The starting design is a 118-residue nanobody that sits against a mostly helical patch of a DUF6922 domain-containing protein from Bacteroidota, possibly shown here as a single domain. All structures and outcomes are computed: a score of the predicted interface judges each candidate, with no experiment involved.

Target: MFWDQRYDDIDWTNGYRSIIARVIERGNQEDWEEMLHFYGRPKVVNALKNEIKYLPDYAIEDVCSYFNLRKEQLLCYNRKQLRKGHWI

Starting nanobody: QVQLQESGGGLVQAGGSLRLSCAASGSTSSIYAVGWYRQAPGKEREFVAAILFTGRTDYADSVKGRFTISRDNAKNTVYLQMNSLKPEDTAVYYCAVASDYTLDYPYWGQGTQVTVSS

Predicted starting complex, target first:
Amino acid sequence: MFWDQRYDDIDWTNGYRSIIARVIERGNQEDWEEMLHFYGRPKVVNALKNEIKYLPDYAIEDVCSYFNLRKEQLLCYNRKQLRKGHWI
Amino acid sequence: QVQLQESGGGLVQAGGSLRLSCAASGSTSSIYAVGWYRQAPGKEREFVAAILFTGRTDYADSVKGRFTISRDNAKNTVYLQMNSLKPEDTAVYYCAVASDYTLDYPYWGQGTQVTVSS
């Protein structure tokens, strides 16, 4: 997964937010386990809570289920609620 | 390759309950989601419920509140608890496996008949 040709342009250390979001959106269980092994669970959970600005609704549900989090703990969810009815 | 074995179908009176089982074997580490579908005579197959490897569940509107999907990872088995059954729930119920996020279901079990009498 991380060695996929589509990931060869990404800085694995400094581009981690995009990599985590991509794994959450499209990854299978093995990809999620590799992500957690590479970055560590604390870094991944912190990125979800505080740094990742967008996930589709299904991915928010997967994150909450997998990590036992509430939607209100996620930056991307809170951003969707504030933006309802207003486009910037 | 994943093999699926359904069980638990049968005849039940309206208002009754059944629990379906879908036991998976083979390459079970590649399972992304397990879904239940049903097909009544003369109708197209329709989605009932699914559970993903993340634990996320989804249900057709017609079964929400009555059916519960769950998973026993130790047994590689997914269950569909069906409560408050109605004659309209009569169908052959199939379990199916998806291997990725596109939720394309290439492998299906043989089906188990559920018949709900009034």

Numbering runs sequentially along each chain, without an antibody scheme. The binder's CDR2 makes most of the contacts. Its F53 packs against target N28, Q29, W32 and Y66. Its T54 rests on target W32, D62 and Y66, with a hydrogen bond to D62 and a backbone-to-backbone one with Y66. Its R56 lies along target Y58, E61 and D62, forming a salt bridge with D62. In CDR1, binder Y32 meets target N28, and in CDR3, binder Y101 meets target R26.

Every substitution is in the binder. Each candidate is made from, and compared with, the best design so far, called the reference.

## Candidate 1: R56H

R56H is predicted to be very harmful. Arginine paired with target D62 and packed against Y58 and E61, whereas the histidine variant cannot be placed reliably. Shorter and mostly uncharged, histidine is probably a poor partner for this acidic patch.

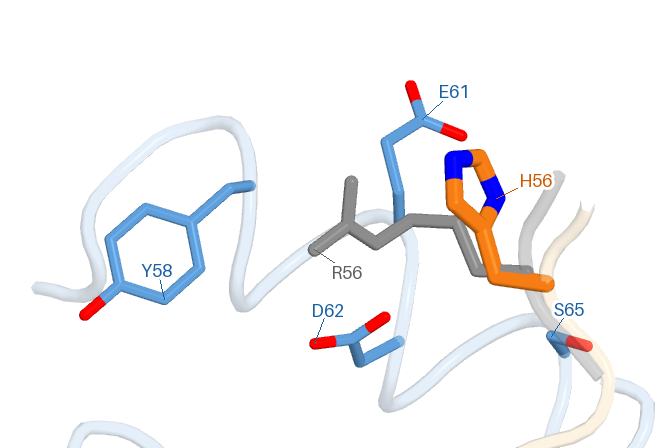
R56H beside target Y58, E61, D62 and S65, with the old side chain gray, the new one orange and target residues blue. These views use one predicted model apiece and draw its polar contacts as dashes; the description keeps to bonds found in a majority of the models.

## Candidate 2: S99L

S99L is predicted to improve binding. Serine at this CDR3 position had no consistent target contact, and leucine only grazes target N28, while binder R56 loses its packing on target Y58. These contacts do not explain the gain. The candidate becomes the reference.

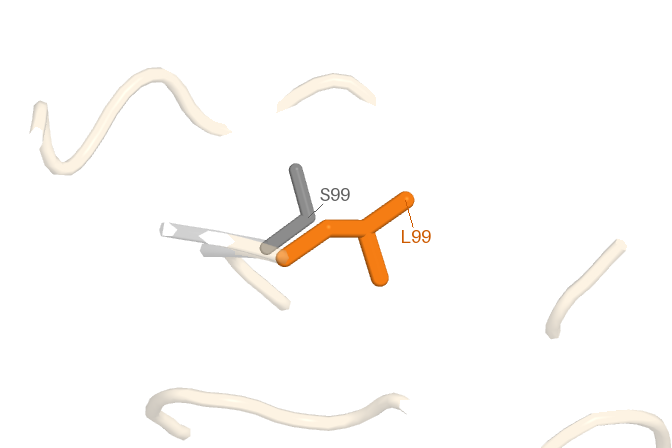
S99L, with no target residue near enough to draw.

## Candidate 3: R56H/T57I

With R56H/T57I, predicted binding is weaker. Histidine keeps the packing on target E61 but loses D62 and the salt bridge, and binder Y32 leaves target N28. Neither side chain at position 57 steadily touches the target. The lost charge pair is a plausible cause, though the two substitutions are not separated here.

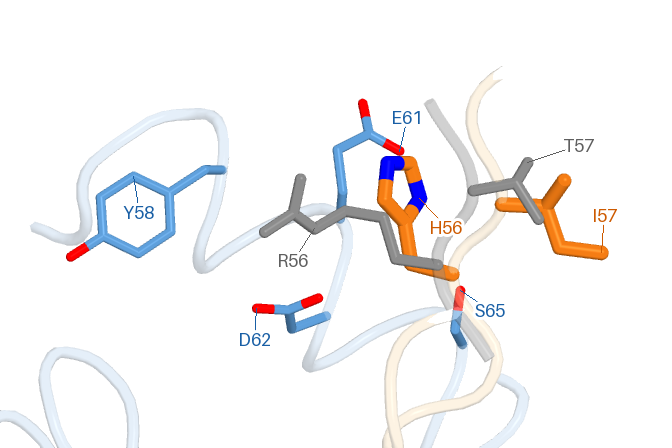
R56H/T57I with target Y58, E61, D62 and S65.

## Candidate 4: L52F/Y101M

L52F/Y101M is superior by the score. Phenylalanine in CDR2 only brushes target D62, as leucine did, and methionine packs on target R26, as tyrosine did. The contacts offer no explanation, and this comparison cannot credit either substitution alone. Both pass into the new reference.

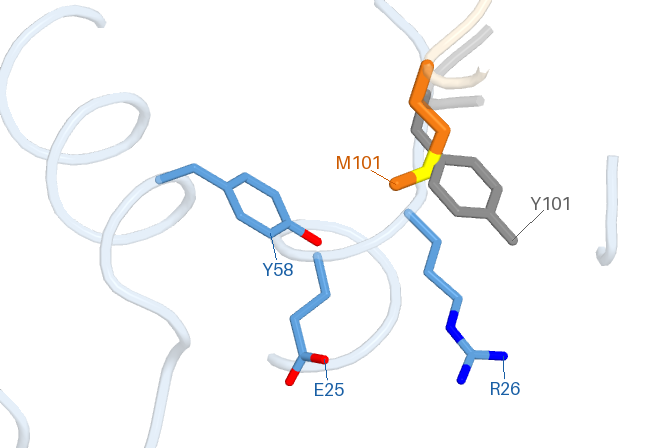
Y101M with target E25, R26 and Y58.

## Candidate 5: I31V

I31V is predicted to be harmless, leaving the score about the same. Both side chains at this CDR1 position merely skim target Q29, so losing one carbon probably matters little. The reference keeps isoleucine.

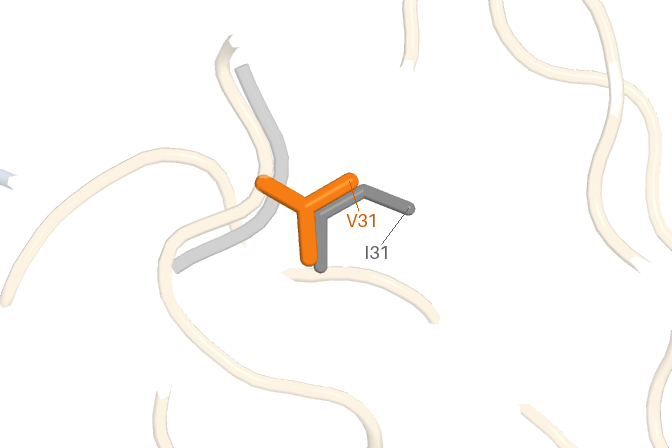
I31V, with no target residue within drawing range.

## Candidate 6: T54I

Predicted binding is greatly reduced by T54I. Threonine nestled against target W32, D62 and Y66 and made two hydrogen bonds; with isoleucine, no dependable binding arrangement emerges. Isoleucine is larger and lacks a hydroxyl to offer D62, and either difference could matter.

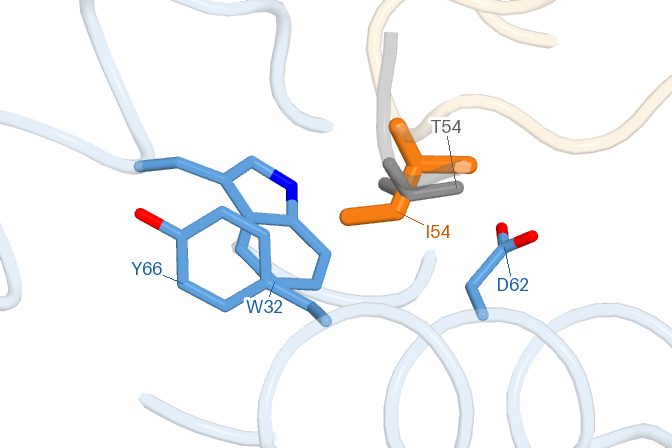
T54I among target W32, D62 and Y66.

## Candidate 7: T54Y

T54Y is predicted to impair binding severely, and the model cannot settle how the proteins meet. Tyrosine has a hydroxyl, but carries it at the end of a large ring. It probably cannot reproduce threonine's bond to target D62 while fitting beside W32 and Y66.

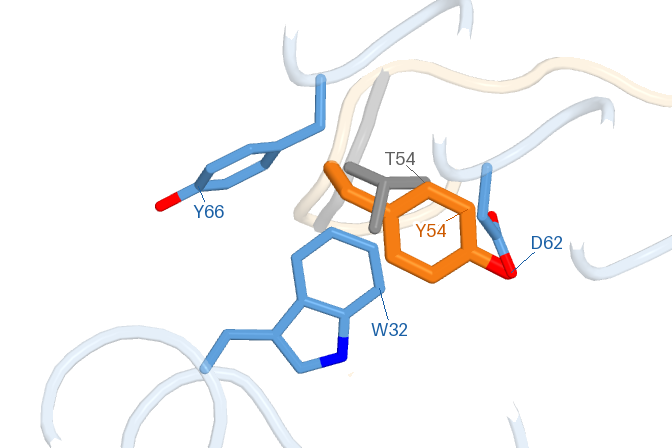
T54Y laid onto the earlier design's pose, with target W32, D62 and Y66.

## Candidate 8: F53L

F53L is far inferior by the score. In the reference, phenylalanine covers target N28, Q29 and W32, but the leucine variant has no trustworthy placement. Leucine is also hydrophobic, which suggests that the ring's broad, flat shape matters here.

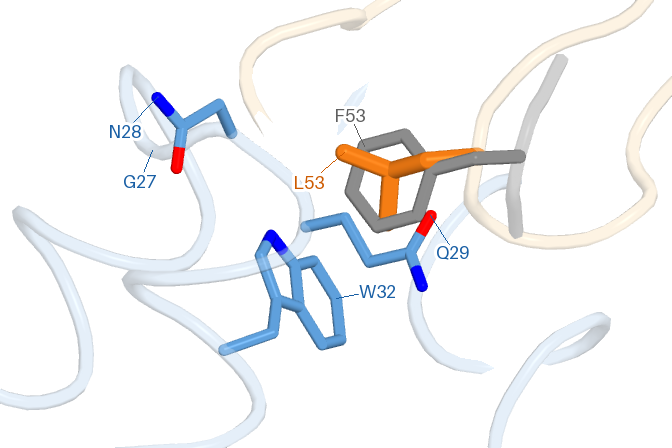
F53L with target G27, N28, Q29 and W32.

## Candidate 9: M101Y

Restoring tyrosine with M101Y is predicted to be helpful, and this becomes the reference. Both side chains pack on target R26, but an aromatic ring may make a better surface for arginine's flat, charged tip.

This design differs from candidate 2 only by L52F and ranks above it, so the gain in candidate 4 appears to have come from the phenylalanine. Reverting one member of a pair can expose a cost that the other concealed.

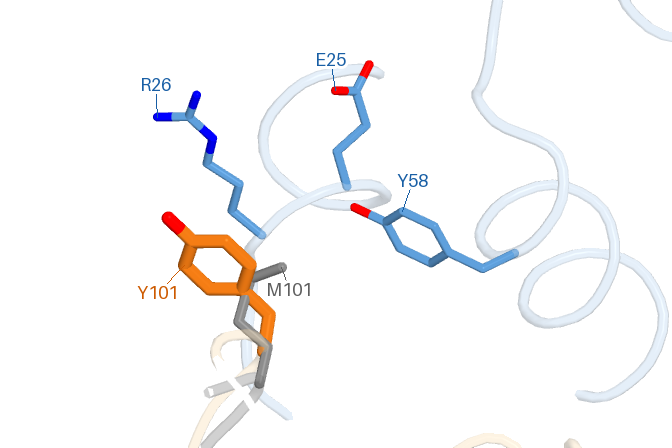
M101Y with target E25, R26 and Y58.

## Candidate 10: Y32T

Y32T makes predicted binding much weaker. Tyrosine packed against target N28, which the shorter threonine scarcely reaches. New hydrogen bonds join binder S29 to target E30 and binder Y101 to target D62. They may reflect a shifted fit, and they do not offset the loss.

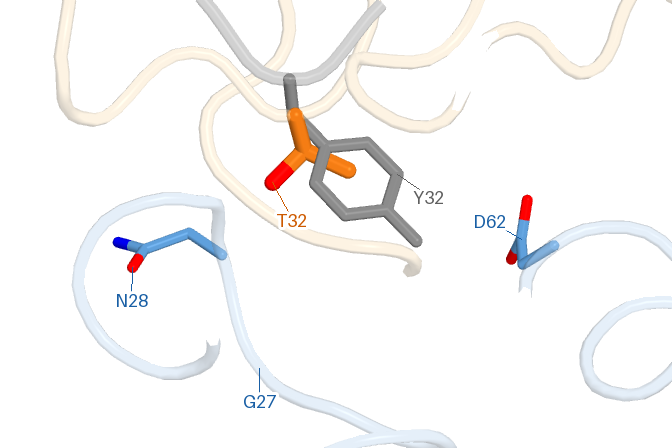
Y32T with target G27, N28 and D62.

## Candidate 11: R56Y/Y101K

R56Y/Y101K is predicted to be strongly harmful, and the binder's position becomes uncertain. In the reference, R56 packs on target Y58, E61 and D62. Tyrosine cannot supply its salt bridge, while lysine at 101 would bring a positive charge near target R26. Either could be responsible.

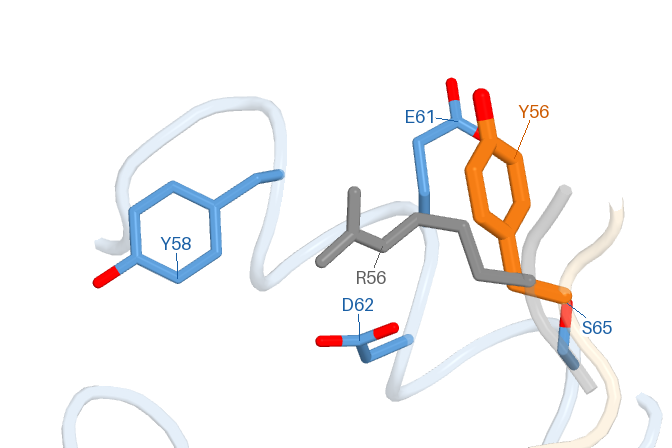
R56Y with target Y58, E61, D62 and S65.

## Candidate 12: F53R/G55A

Predicted binding falls sharply with F53R/G55A, and no reliable complex results. A flexible, charged chain replaces the ring that lay on target N28, Q29 and W32. Alanine adds a methyl group where glycine lightly touched target S65, and may restrict the CDR2 turn. The two effects cannot be told apart.

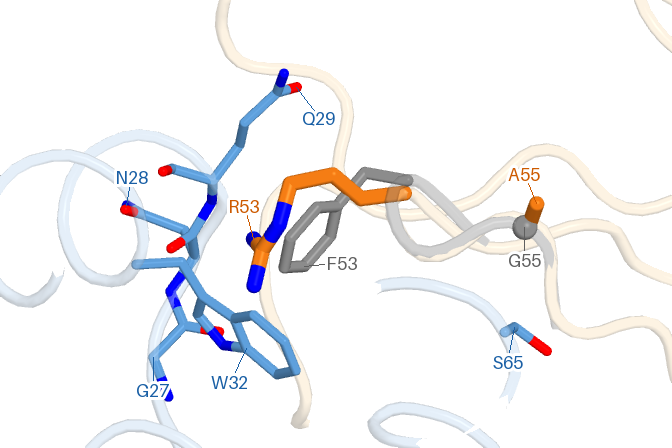
F53R/G55A laid onto the earlier design's pose, with target G27, N28, Q29, W32 and S65.

## Candidate 13: F52P/L99R

By the score, F52P/L99R is greatly inferior. Positions 52 and 99 still just brush target D62 and N28, respectively, and binder F53 even gains packing on target Y66. The contacts leave the drop unexplained. Proline might distort CDR2, or arginine might be unsuited to CDR3.

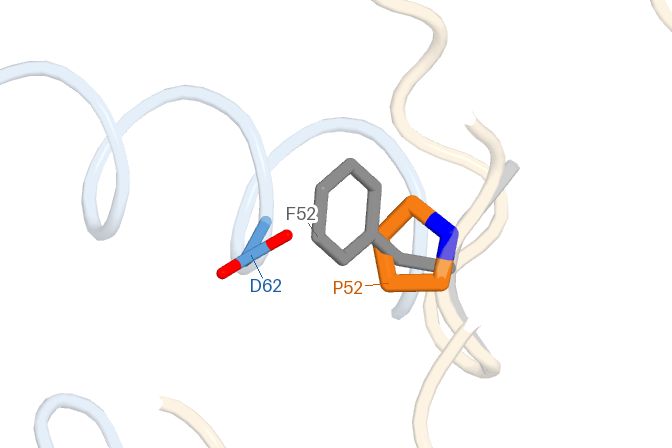
F52P near target D62.

## Candidate 14: F53W/R56I

F53W/R56I is predicted to impair binding greatly, with no credible placement on the target. Tryptophan stays aromatic but may be too bulky against target N28, Q29 and W32, and isoleucine cannot form a salt bridge with target D62. Because they change together, tryptophan's own effect remains unknown.

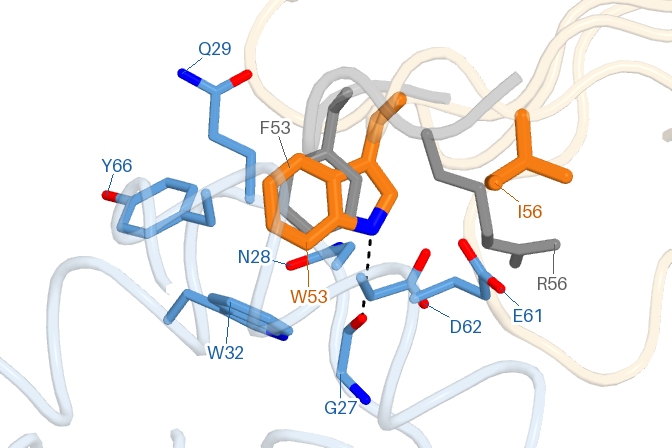
F53W/R56I with target G27, N28, Q29, W32, E61, D62 and Y66.

## Candidate 15: F52G/F53P

With F52G/F53P, predicted binding is far weaker and the binding geometry is unresolved. Two rings disappear, one grazing target D62 and one covering N28, Q29 and W32. Flexible glycine beside rigid proline could also reshape the backbone leading into binder T54.

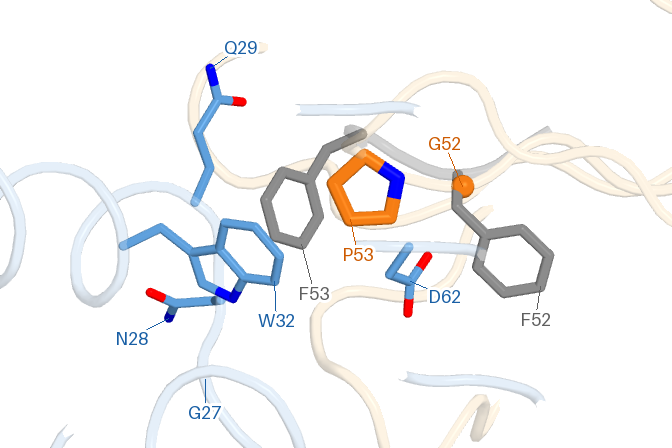
F52G/F53P laid onto the earlier design's pose, with target G27, N28, Q29, W32 and D62.

## Candidate 16: F53H

F53H is predicted to be highly harmful, leaving the model unsure where the binder sits. Histidine offers a flat ring, but one smaller and more polar than phenylalanine's. The surface formed by target N28, Q29 and W32 seems to need hydrophobic area as well as flatness.

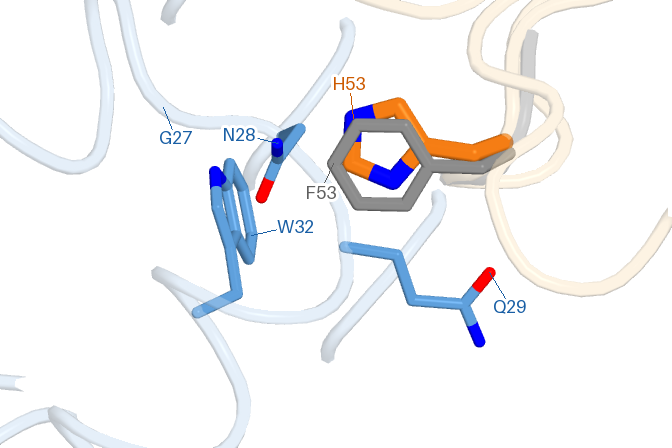
F53H laid onto the earlier design's pose, with target G27, N28, Q29 and W32.

## Candidate 17: T54V

T54V greatly reduces predicted binding. Valine has nearly threonine's shape and still packs on target W32, D62 and Y66, but the hydrogen bond to D62 and the backbone bond with Y66 both vanish. Binder R56 also loses packing on target Y58 and D62.

Because size hardly changes, this points to the hydroxyl. Together with the isoleucine and tyrosine results, it suggests that the site needs a hydrogen-bond donor on a short side chain.

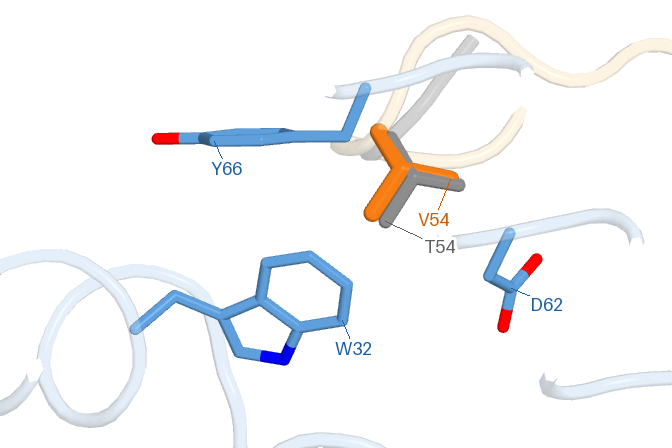
T54V among target W32, D62 and Y66.

## Candidate 18: F53L

F53L, now on a reference with tyrosine at 101, is again far inferior by the score. This time leucine is modelled against the same target residues as phenylalanine: N28, Q29 and W32. Binder Y32 loses target N28, however, and binder S29 gains a backbone hydrogen bond with target E30. Touching the same partners apparently does not ensure an equally good fit.

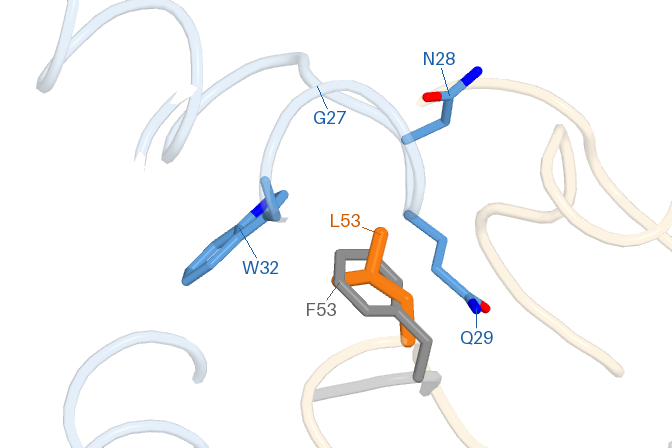
F53L beside target G27, N28, Q29 and W32.

## The final design

The best design overall is candidate 9, which carries L52F/S99L relative to the start. Its predicted binding is much stronger, and its interface is modelled with confidence.

Final nanobody: QVQLQESGGGLVQAGGSLRLSCAASGSTSSIYAVGWYRQAPGKEREFVAAIFFTGRTDYADSVKGRFTISRDNAKNTVYLQMNSLKPEDTAVYYCAVALDYTLDYPYWGQGTQVTVSS

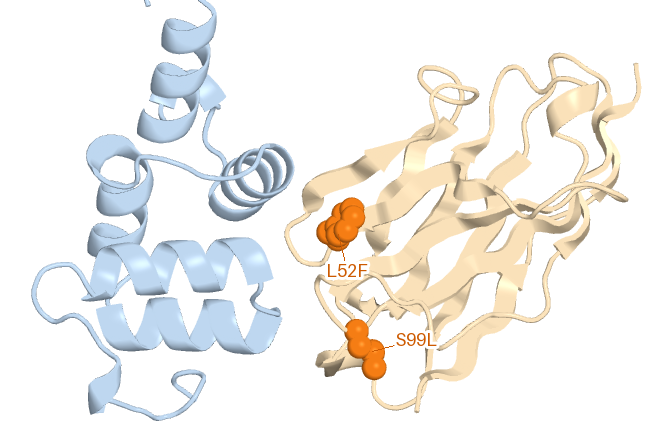
The whole final complex, with the target pale blue, the binder pale orange and the side chains changed from the start as orange spheres.

## What this target wants

The predictions favor an intact CDR2 core: phenylalanine at 53 against target N28, Q29 and W32; threonine at 54, small enough to sit by target W32 and Y66 while hydrogen-bonding to D62; and arginine at 56 for the salt bridge with D62. On the flanks, they favor tyrosine at binder 32 against target N28, and tyrosine over methionine at binder 101 against target R26.

The predicted gains come from larger hydrophobic side chains at the margins, F52 and L99. Both make little target contact, so they may act by supporting the binder's loops. Binder position 31 tolerates either isoleucine or valine.

The predictions argue against a smaller or more polar side chain at binder 53, added bulk or a missing hydroxyl at 54, loss of the positive charge at 56, and threonine in place of the ring at 32. Proline or glycine at 52 and proline at 53 also look unfavorable, though they were tried only in paired substitutions.